Side-chain swaps in a minibinder against the truncated hemoglobin GlbO

A methionine sits in the middle of a helical patch on GlbO, a bacterial group 2 truncated hemoglobin, with a tyrosine, a glutamate and a histidine close by. This patch was the target of a helical minibinder of 70 residues.

Target sequence: MSQDGHVSDVTNDQTGTQPRSLYEAVGGEPTFRRLVGRFYEEVAADREVLRPLYPEEDLGPAEERFRLFLMQYWGGPHTYSDERGHPRLRMRHAPFSIGPIERDAWLRAMRIALDETGIEEPYRAQLWAYLEMAAHSMMNSWG

Starting binder sequence: RSLAEMSVDELADRGERQEPPLSDEQAAAFFEKVAEGEATPEQRRRAIRVLERQGNSEIARLVLRFLRNQ

Here is the predicted structure of the unmutated complex.
């Protein structure tokens, strides 16, 4: 089991043969770069709903942060937490509310990116189940 | 006591003993605990059983799909 429904940091250190994390199984950093890069291309293209949620003129830093988060969540390098502390599901929000319209646009963009990245099952389903809940969490603070 | 401070077992206890069904916030708490690595495999299976009793709640269904893919 991986770190984020899985305790990967305990099982990945100093032990011999390890079960592959989802990160490794899908091709590591290049795969996540394609996935997140393609997603942010869709964000940029959606000028009416998604693009306005990001006040920055350059999406590159947001893309990098999200890529690093997902890589670490699925068993990759710990770069995100080394720079930012314990990984949290929450993401930066624009100063205005994110509602169902924005959530649905986000999910559409992410579905396109996921489908185009060529990740095989069961990993594609695992990624999608997480991303779908992540979108709902961005819409509202839970708890 | 806030949902963020409750363990998976405490969340499950409420779901197993209480009527009415869990709120969306309570269902999402299971997601957050598992996503943050705060659940054993047994606790995940327990959470699945609790959520299966919630009928057609969209949030409960999404959390179930996430948990079943862990």
């Amino acid at each position: 089991m991986s770190q984020d429904g899985h305790v990967s940091d305990v099982t990945n250190d100093q032990t011999g043969t390890q079960p592959r994390s989802l990160y490794e199984a899908v091709g590591g950093e290049p795969t996540f770069r394609r996935l997140v890069g393609r997603f942010y291309e869709e964000v940029a293209a959606d000028r009416e709903v998604l693009r306005p949620l990001y006040p920055e003129e350059d999406l590159g830093p947001a893309e990098e942060r999200f890529r690093l988060f997902l890589m670490q969540y699925w068993g990759g390098p710990h770069t995100y937490s080394d720079e930012r502390g314990h990984p949290r599901l929450r993401m930066r929000h624009a100063p205005f509310s994110i509602g169902p319209i924005e959530r649905d646009a986000w999910l559409r963009a992410m579905r396109i990116a996921l489908d185009e990245t060529g990740i095989e099952e069961p990993y594609r389903a695992q990624l999608w189940a997480y991303l779908e809940m992540a979108a709902h969490s961005m819409m509202n603070s839970w708890g | 006591r806030s949902l963020a401070e409750m363990s998976v077992d405490e969340l499950a206890d409420r779901g197993e003993r209480q009527e009415p069904p869990l709120s969306d916030e309570q269902a999402a708490a299971f997601f957050e605990k598992v996503a943050e690595g705060e659940a054993t495999p047994e606790q995940r299976r327990r959470a699945i059983r609790v959520l299966e009793r919630q009928g057609n709640s969209e949030i409960a269904r999404l959390v179930l799909r996430f948990l079943r893919n862990q």

All structures described here were computed, and each change in binding is a model's judgement of the interface, not a measurement.

The starting binder faced the target with its second and fourth helices. From helix 2, Phe31 lay against target Leu89, Tyr130 and Met133. From helix 4, Ile59, Leu62, Val63 and Phe66 covered the target surface from Ala129 to His136, while Arg65 paired with target Glu132. Each design was made from the best one so far, called the parent, and compared with it. Swaps were carried forward only when their design became the new parent.

The first design made the swap A35Y in helix 2, where the binder's alanine only grazed target Tyr73. It was predicted to be harmful. The model could not place this variant on the target with confidence, so the tyrosine's contacts were unknown. A large ring may have been hard to accommodate where only a methyl group had been.

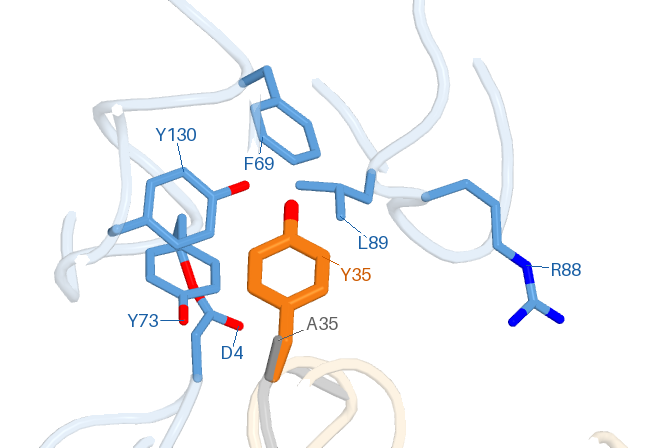
A35Y laid onto the parent's pose, with the old side chain in gray, the new one in orange and target residues, including Tyr73, Leu89 and Tyr130, in blue. These views use one predicted model apiece and draw its polar contacts as dashes; only those that persist from model to model count as bonds in the text.

Next came F31Q/R44Y/E58R. Binder Phe31 rested on target Leu89, Tyr130 and Met133, whereas Arg44 in helix 3 and Glu58 in helix 4 merely brushed target Met1 and His136, respectively. The combination was predicted to be very harmful, and no reliable binding pose emerged. Putting a polar amide among hydrophobic neighbours was a plausible cause, although the three swaps could not be separated.

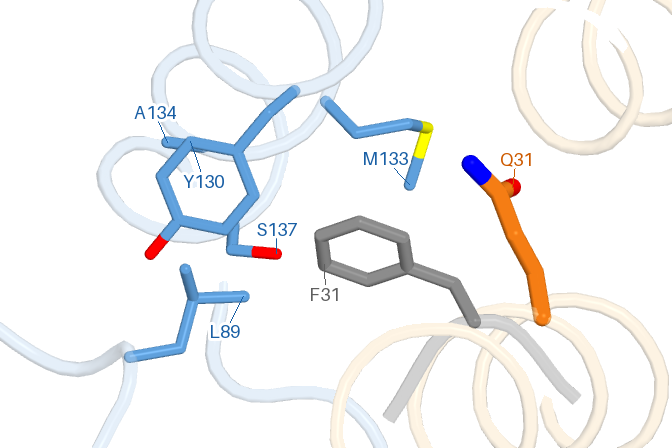
F31Q laid onto the parent's pose, near target Leu89, Tyr130 and Met133.

A28W/A35R/L62Q altered both contact helices. In the parent, Ala28 touched target Trp142, Ala35 lay at the edge of target Tyr73, and Leu62 pressed against target Glu132, Met133 and His136. The prediction was that these swaps were strongly harmful, with the binder's placement left uncertain. Added bulk on helix 2 or lost hydrophobic surface on helix 4 could have been responsible.

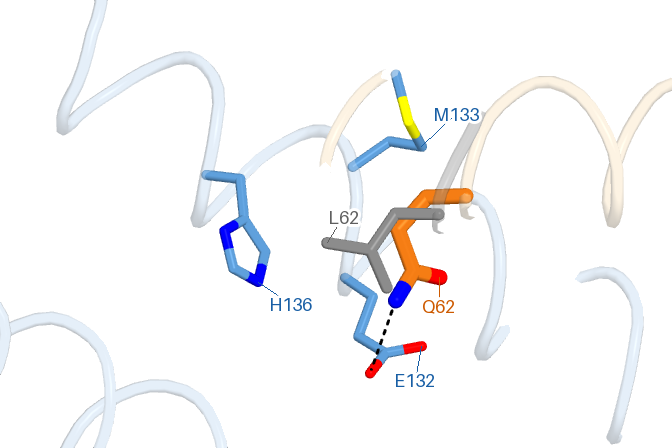
L62Q beside target Glu132, Met133 and His136.

The single swap A35L replaced the binder alanine near target Tyr73 with a larger aliphatic residue. Leucine was predicted to be very harmful and gave no trustworthy complex. Together with the tyrosine result, this suggested that position 35 had little room to spare. Light contact in a model need not mean that there is a pocket to fill.

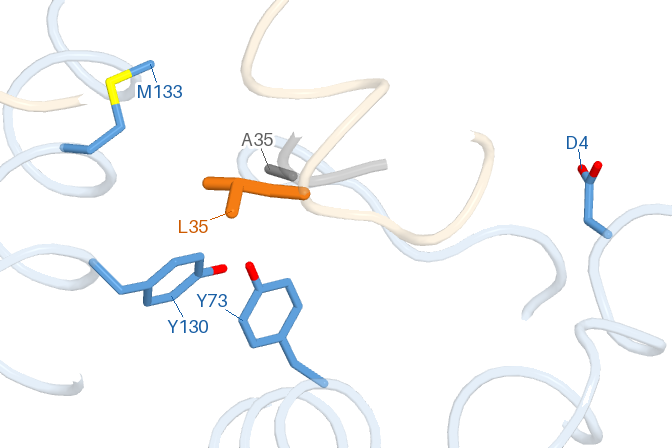
A35L with target Tyr73, Tyr130 and Met133.

In F31V/A35G/Q70R, the binder gave up the ring that lay on target Leu89, Tyr130 and Met133, the methyl near target Tyr73, and a terminal glutamine that skimmed target Met1. This design was predicted to be severely harmful, and its contacts could not be read with confidence. Valine reaches less far than phenylalanine and glycine tends to loosen a helix, so either might have contributed.

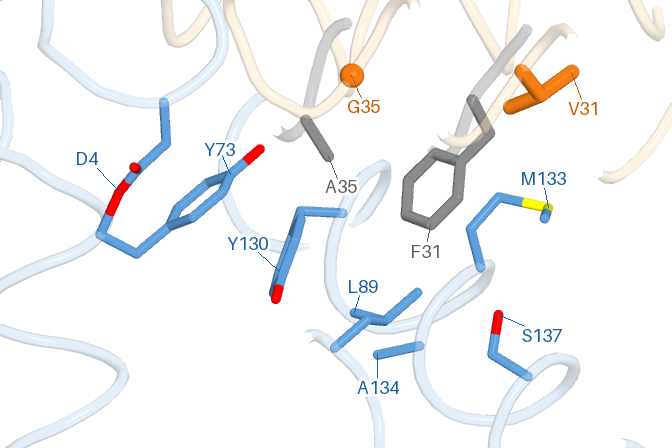
F31V and A35G laid onto the parent's pose, among target Tyr73, Leu89, Tyr130 and Met133.

F31I changed only the binder phenylalanine facing target Leu89, Tyr130 and Met133, and kept the position hydrophobic. On its own, it was predicted to be very harmful. No dependable pose remained. Hydrophobicity alone was apparently insufficient here: a flat ring can spread across methionine and tyrosine side chains in a way that the shorter, branched isoleucine probably could not.

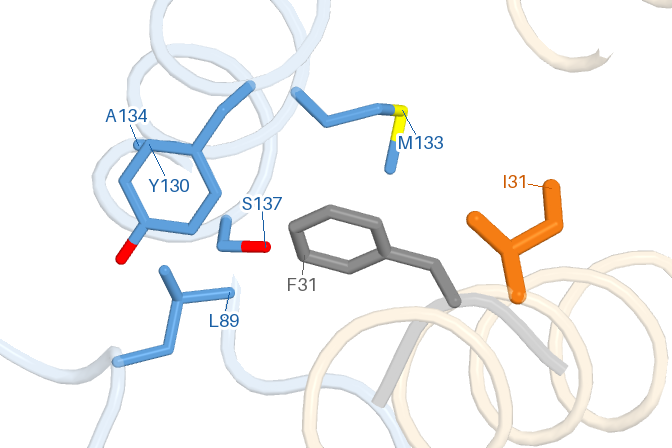
F31I laid onto the parent's pose, facing target Leu89, Tyr130, Met133 and Ala134.

On helix 4, R65Y exchanged the binder arginine that formed a salt bridge with target Glu132 for a neutral aromatic residue. The swap was predicted to be highly harmful, and the model found no convincing way to dock the variant. Loss of the positive charge opposite the glutamate was the simplest explanation.

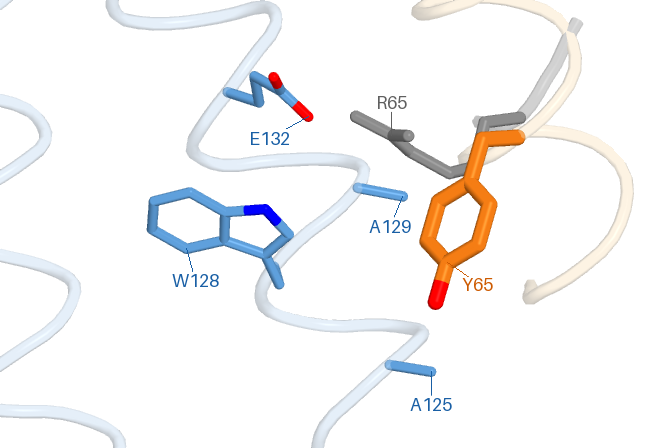
R65Y laid onto the parent's pose, near target Trp128, Ala129 and Glu132.

A28V/I59V/V63A, still made from the starting binder, enlarged one side chain on helix 2 and shortened two on helix 4. Binder Ala28 had touched target Trp142, Ile59 had met target His136 and Trp142, and Val63 had leaned on target Met133. The set was predicted to be helpful and became the parent.

Val28 now reached target His136 and Ser137 as well as Trp142, Val59 stayed on His136, and Ala63 stayed on Met133. Elsewhere, binder Glu36 gained a backbone hydrogen bond to target His86 and contact with target Leu89, while binder Leu62 and Asn69 lost their packing against target His136 and Gln126, respectively. Redistributing bulk may have let the two helices sit more evenly, but no single swap could be credited.

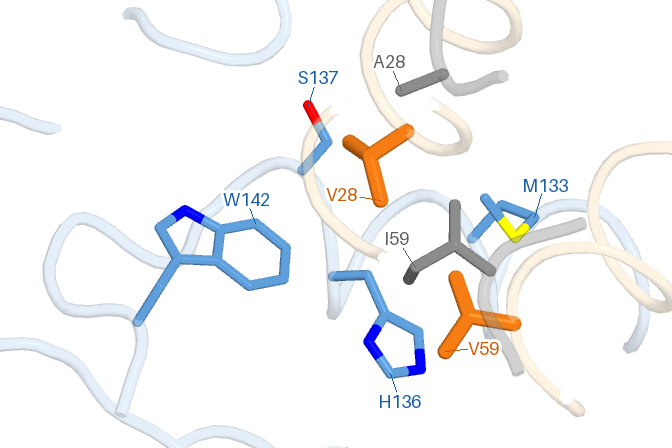
A28V and I59V with target Met133, His136, Ser137 and Trp142.

In this new parent, binder Phe66 on helix 4 lay against target Tyr130, and F66M replaced its ring with a flexible chain. Methionine was predicted to be very harmful, leaving the binder without a well-defined position. The result suggested that the surface around the tyrosine needed a broad, rigid partner.

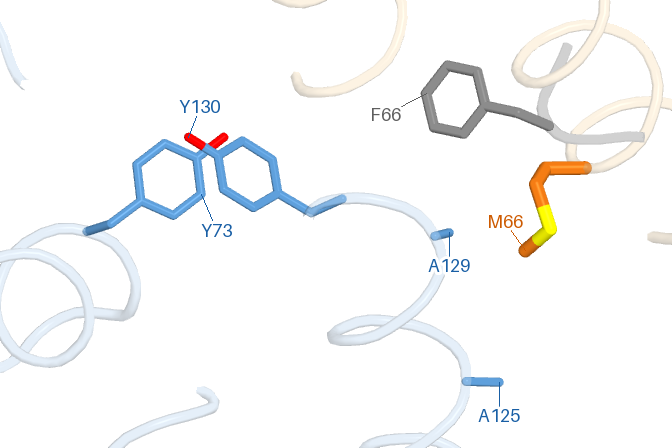
F66M near target Tyr73, Ala129 and Tyr130.

F31I/E32I/E36K fell entirely within helix 2. Binder Phe31 contacted target Leu89, Tyr130, Met133 and Ala134. Binder Glu32 made a salt bridge with target Arg90 and a hydrogen bond to Ser137, and binder Glu36 lay along target Arg88 and Leu89, with hydrogen bonds involving the backbone at His86 and Leu89. The design was predicted to be strongly harmful and yielded no credible pose. F31I had already been damaging alone in the earlier parent, so the cost of removing two acids near target arginines, though chemically plausible, could not be judged.

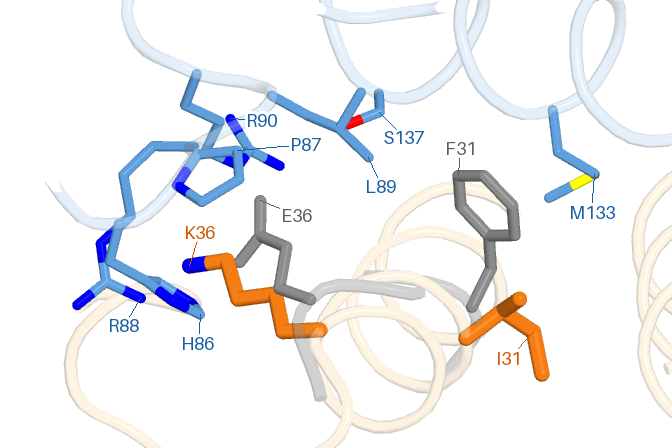
E36K and F31I laid onto the parent's pose, with target His86, Arg88, Leu89, Arg90 and Met133.

R65M put a long, uncharged side chain in place of binder Arg65, which in this parent made only glancing contact with target Ala129. It was predicted to be very harmful, and the complex could not be modelled reliably. The parent's contacts did not explain so large an effect. Both replacements at this position removed a positive charge, however, so attraction to target Glu132 may have mattered even when no salt bridge was modelled.

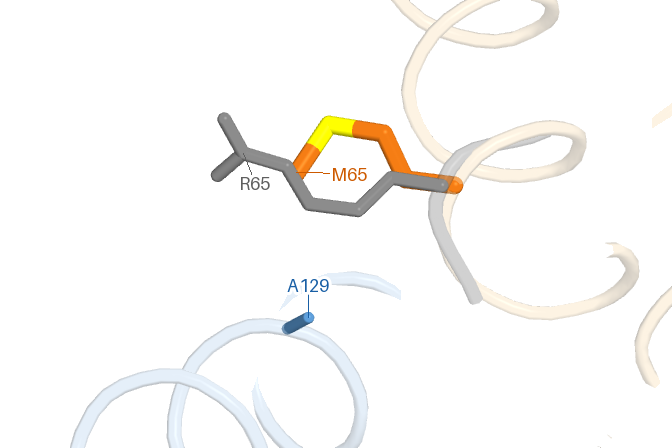
R65M beside target Ala129.

L62A cut the binder leucine lying over target Glu132 and Met133 down to a methyl group. This swap was predicted to be helpful and was carried forward. Ala62 still touched the same target residues. Binder Val28 gained contact with target Asn140, Phe66 with target Ala129 and Asn69 with target Gln126, while binder Asp24, Glu25 and Val28 all came away from target Trp142. Alanine, which is small and favors helices, probably let helix 4 settle more snugly along the target.

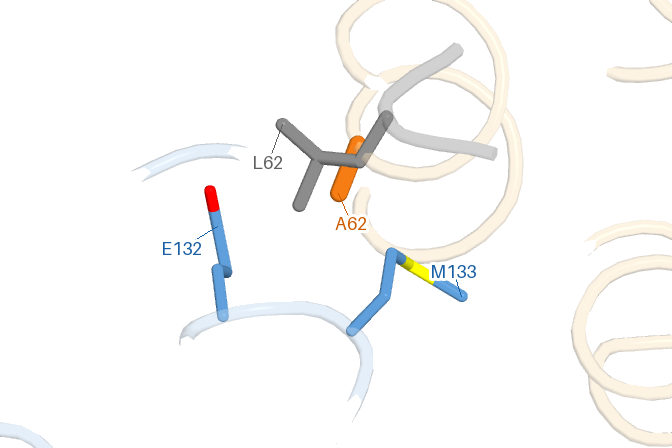
L62A against target Glu132 and Met133.

A62V then added two methyl groups to that same binder alanine, opposite target Glu132 and Met133. Valine was predicted to be severely harmful, with no secure placement of the binder. Size alone could not account for this, since the larger leucine had been tolerated. Valine branches right next to the backbone, and may have put bulk where the helices approached closely, whereas leucine could turn its branch aside.

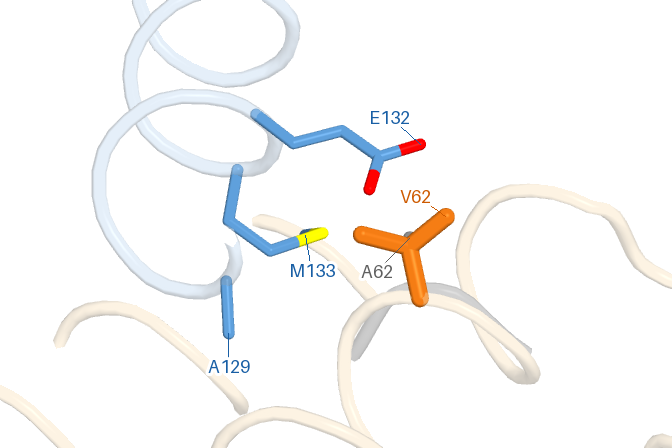
A62V laid onto the parent's pose, with target Ala129, Glu132 and Met133.

Near the end of helix 4, binder Asn69 rested against target Gln126, and N69E introduced a negative charge there. The outcome was predicted to be very harmful. No reliable contacts could be assigned. A carboxylate may have been costly to shield from water at this spot, or unwelcome along a target helix that already carried Glu132.

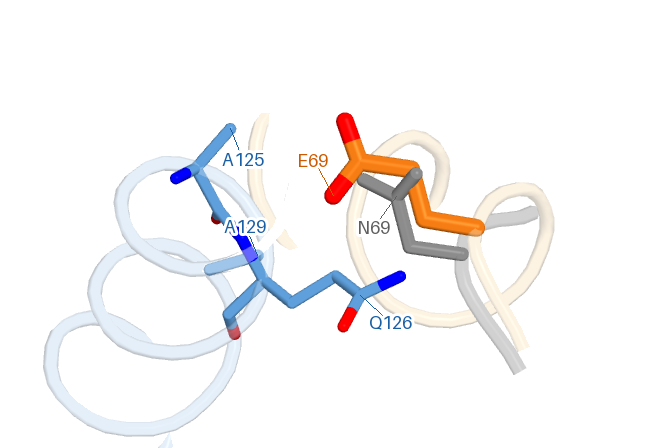
N69E laid onto the parent's pose, near target Ala125, Gln126 and Ala129.

N69L gave the same binder position, next to target Gln126, a nonpolar side chain of roughly asparagine's shape. Leucine was predicted to be helpful, and this design became the parent. Leu69 still lay on Gln126, with no contacts gained or lost elsewhere, so the contact pattern alone did not explain the gain. The glutamine's methylene groups and the nearby target Ala125 and Ala129 probably offered a fairly nonpolar surface, which would also fit the glutamate result.

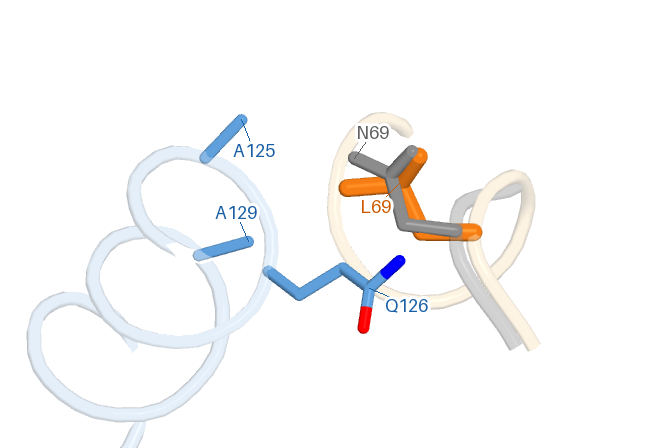
N69L with target Ala125, Gln126 and Ala129.

F31N/E32G/A63I followed. In the parent, Phe31 sat among target Tyr130, Met133, Ala134 and Ser137, Glu32 hydrogen-bonded to that serine, and Ala63 touched the methionine. Together the swaps were predicted to be highly harmful. The binder shifted on the target: Asn31 scarcely reached Met133, Gly32 had no consistent partner, and Ile63 remained on Met133. Binder Phe66 picked up contact with that methionine, but Val28 left target His136 and Leu69 left target Gln126. Binder Glu58 also moved away from the like charge of target Glu132. Any relief from that was probably outweighed by losing the ring and the hydrogen bond, though crowding by isoleucine may have played a part.

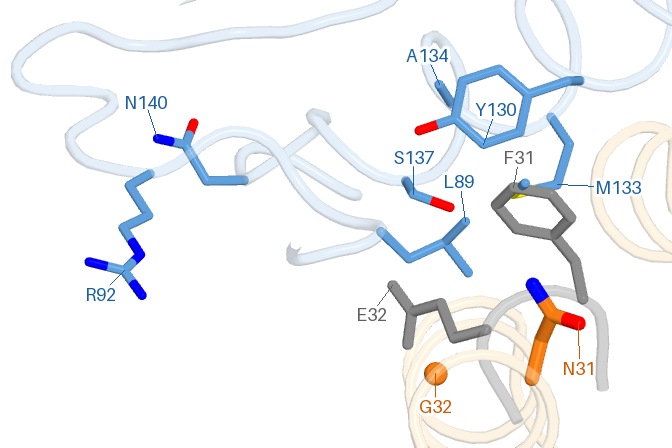
F31N and E32G among target Tyr130, Met133, Ala134 and Ser137.

V59H placed an imidazole on helix 4, where binder Val59 lay against target His136. It was predicted to be very harmful, and the model no longer settled on a clear pose. Both isoleucine and valine had been accommodated here, so a wider, more polar ring may have fitted poorly against the target's own histidine.

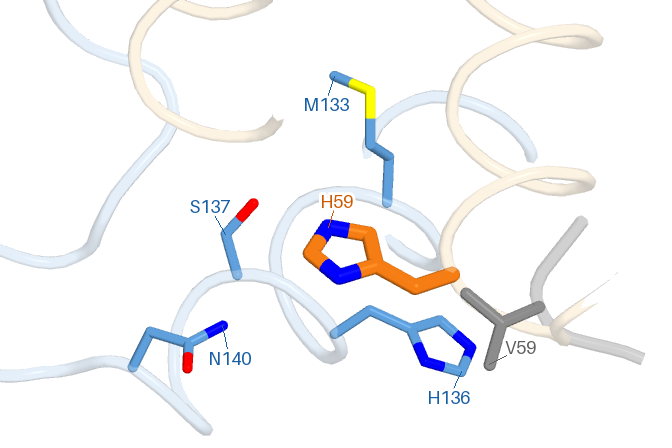
V59H near target Met133, His136, Ser137 and Asn140.

The best design overall was the one made by N69L, which carried A28V/I59V/L62A/V63A/N69L relative to the start. Taken together, these swaps were predicted to be very helpful, and the interface was modelled with confidence.

Final binder sequence: RSLAEMSVDELADRGERQEPPLSDEQAVAFFEKVAEGEATPEQRRRAIRVLERQGNSEVARAALRFLRLQ

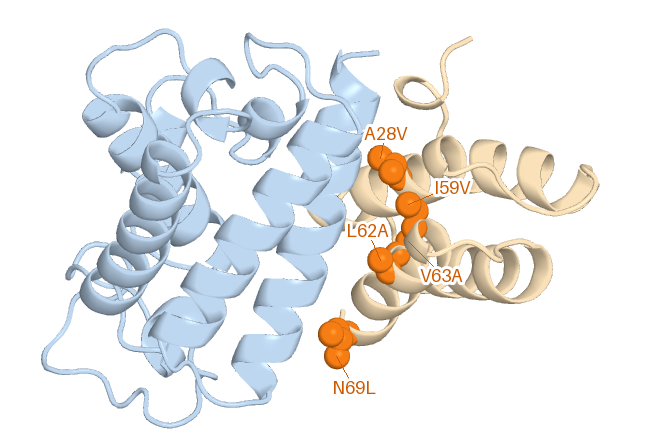
The whole final complex, with the target in pale blue, the binder in pale orange and the side chains that differ from the start as orange spheres.

For this site on GlbO, the predictions favored a binder built around two aromatic rings: Phe31 against target Tyr130, Met133, Ala134 and Ser137, and Phe66 against target Ala129 and Tyr130. Around them they favored compact nonpolar side chains, with alanines at binder positions 62 and 63 over target Met133 and valines at 28 and 59 beside target His136. Of these four, only Ala62 was shown to help on its own. Toward the rim, they favored leucine at 69 against target Gln126 and arginine at 65 opposite target Glu132. Binder Glu32 kept a hydrogen bond to target Ser137, although it was never changed alone.

The predictions disfavored replacing either ring, even with another hydrophobic residue, and removing the charge at 65. They also argued against bulky residues at 35, valine at 62, histidine at 59 and glutamate at 69.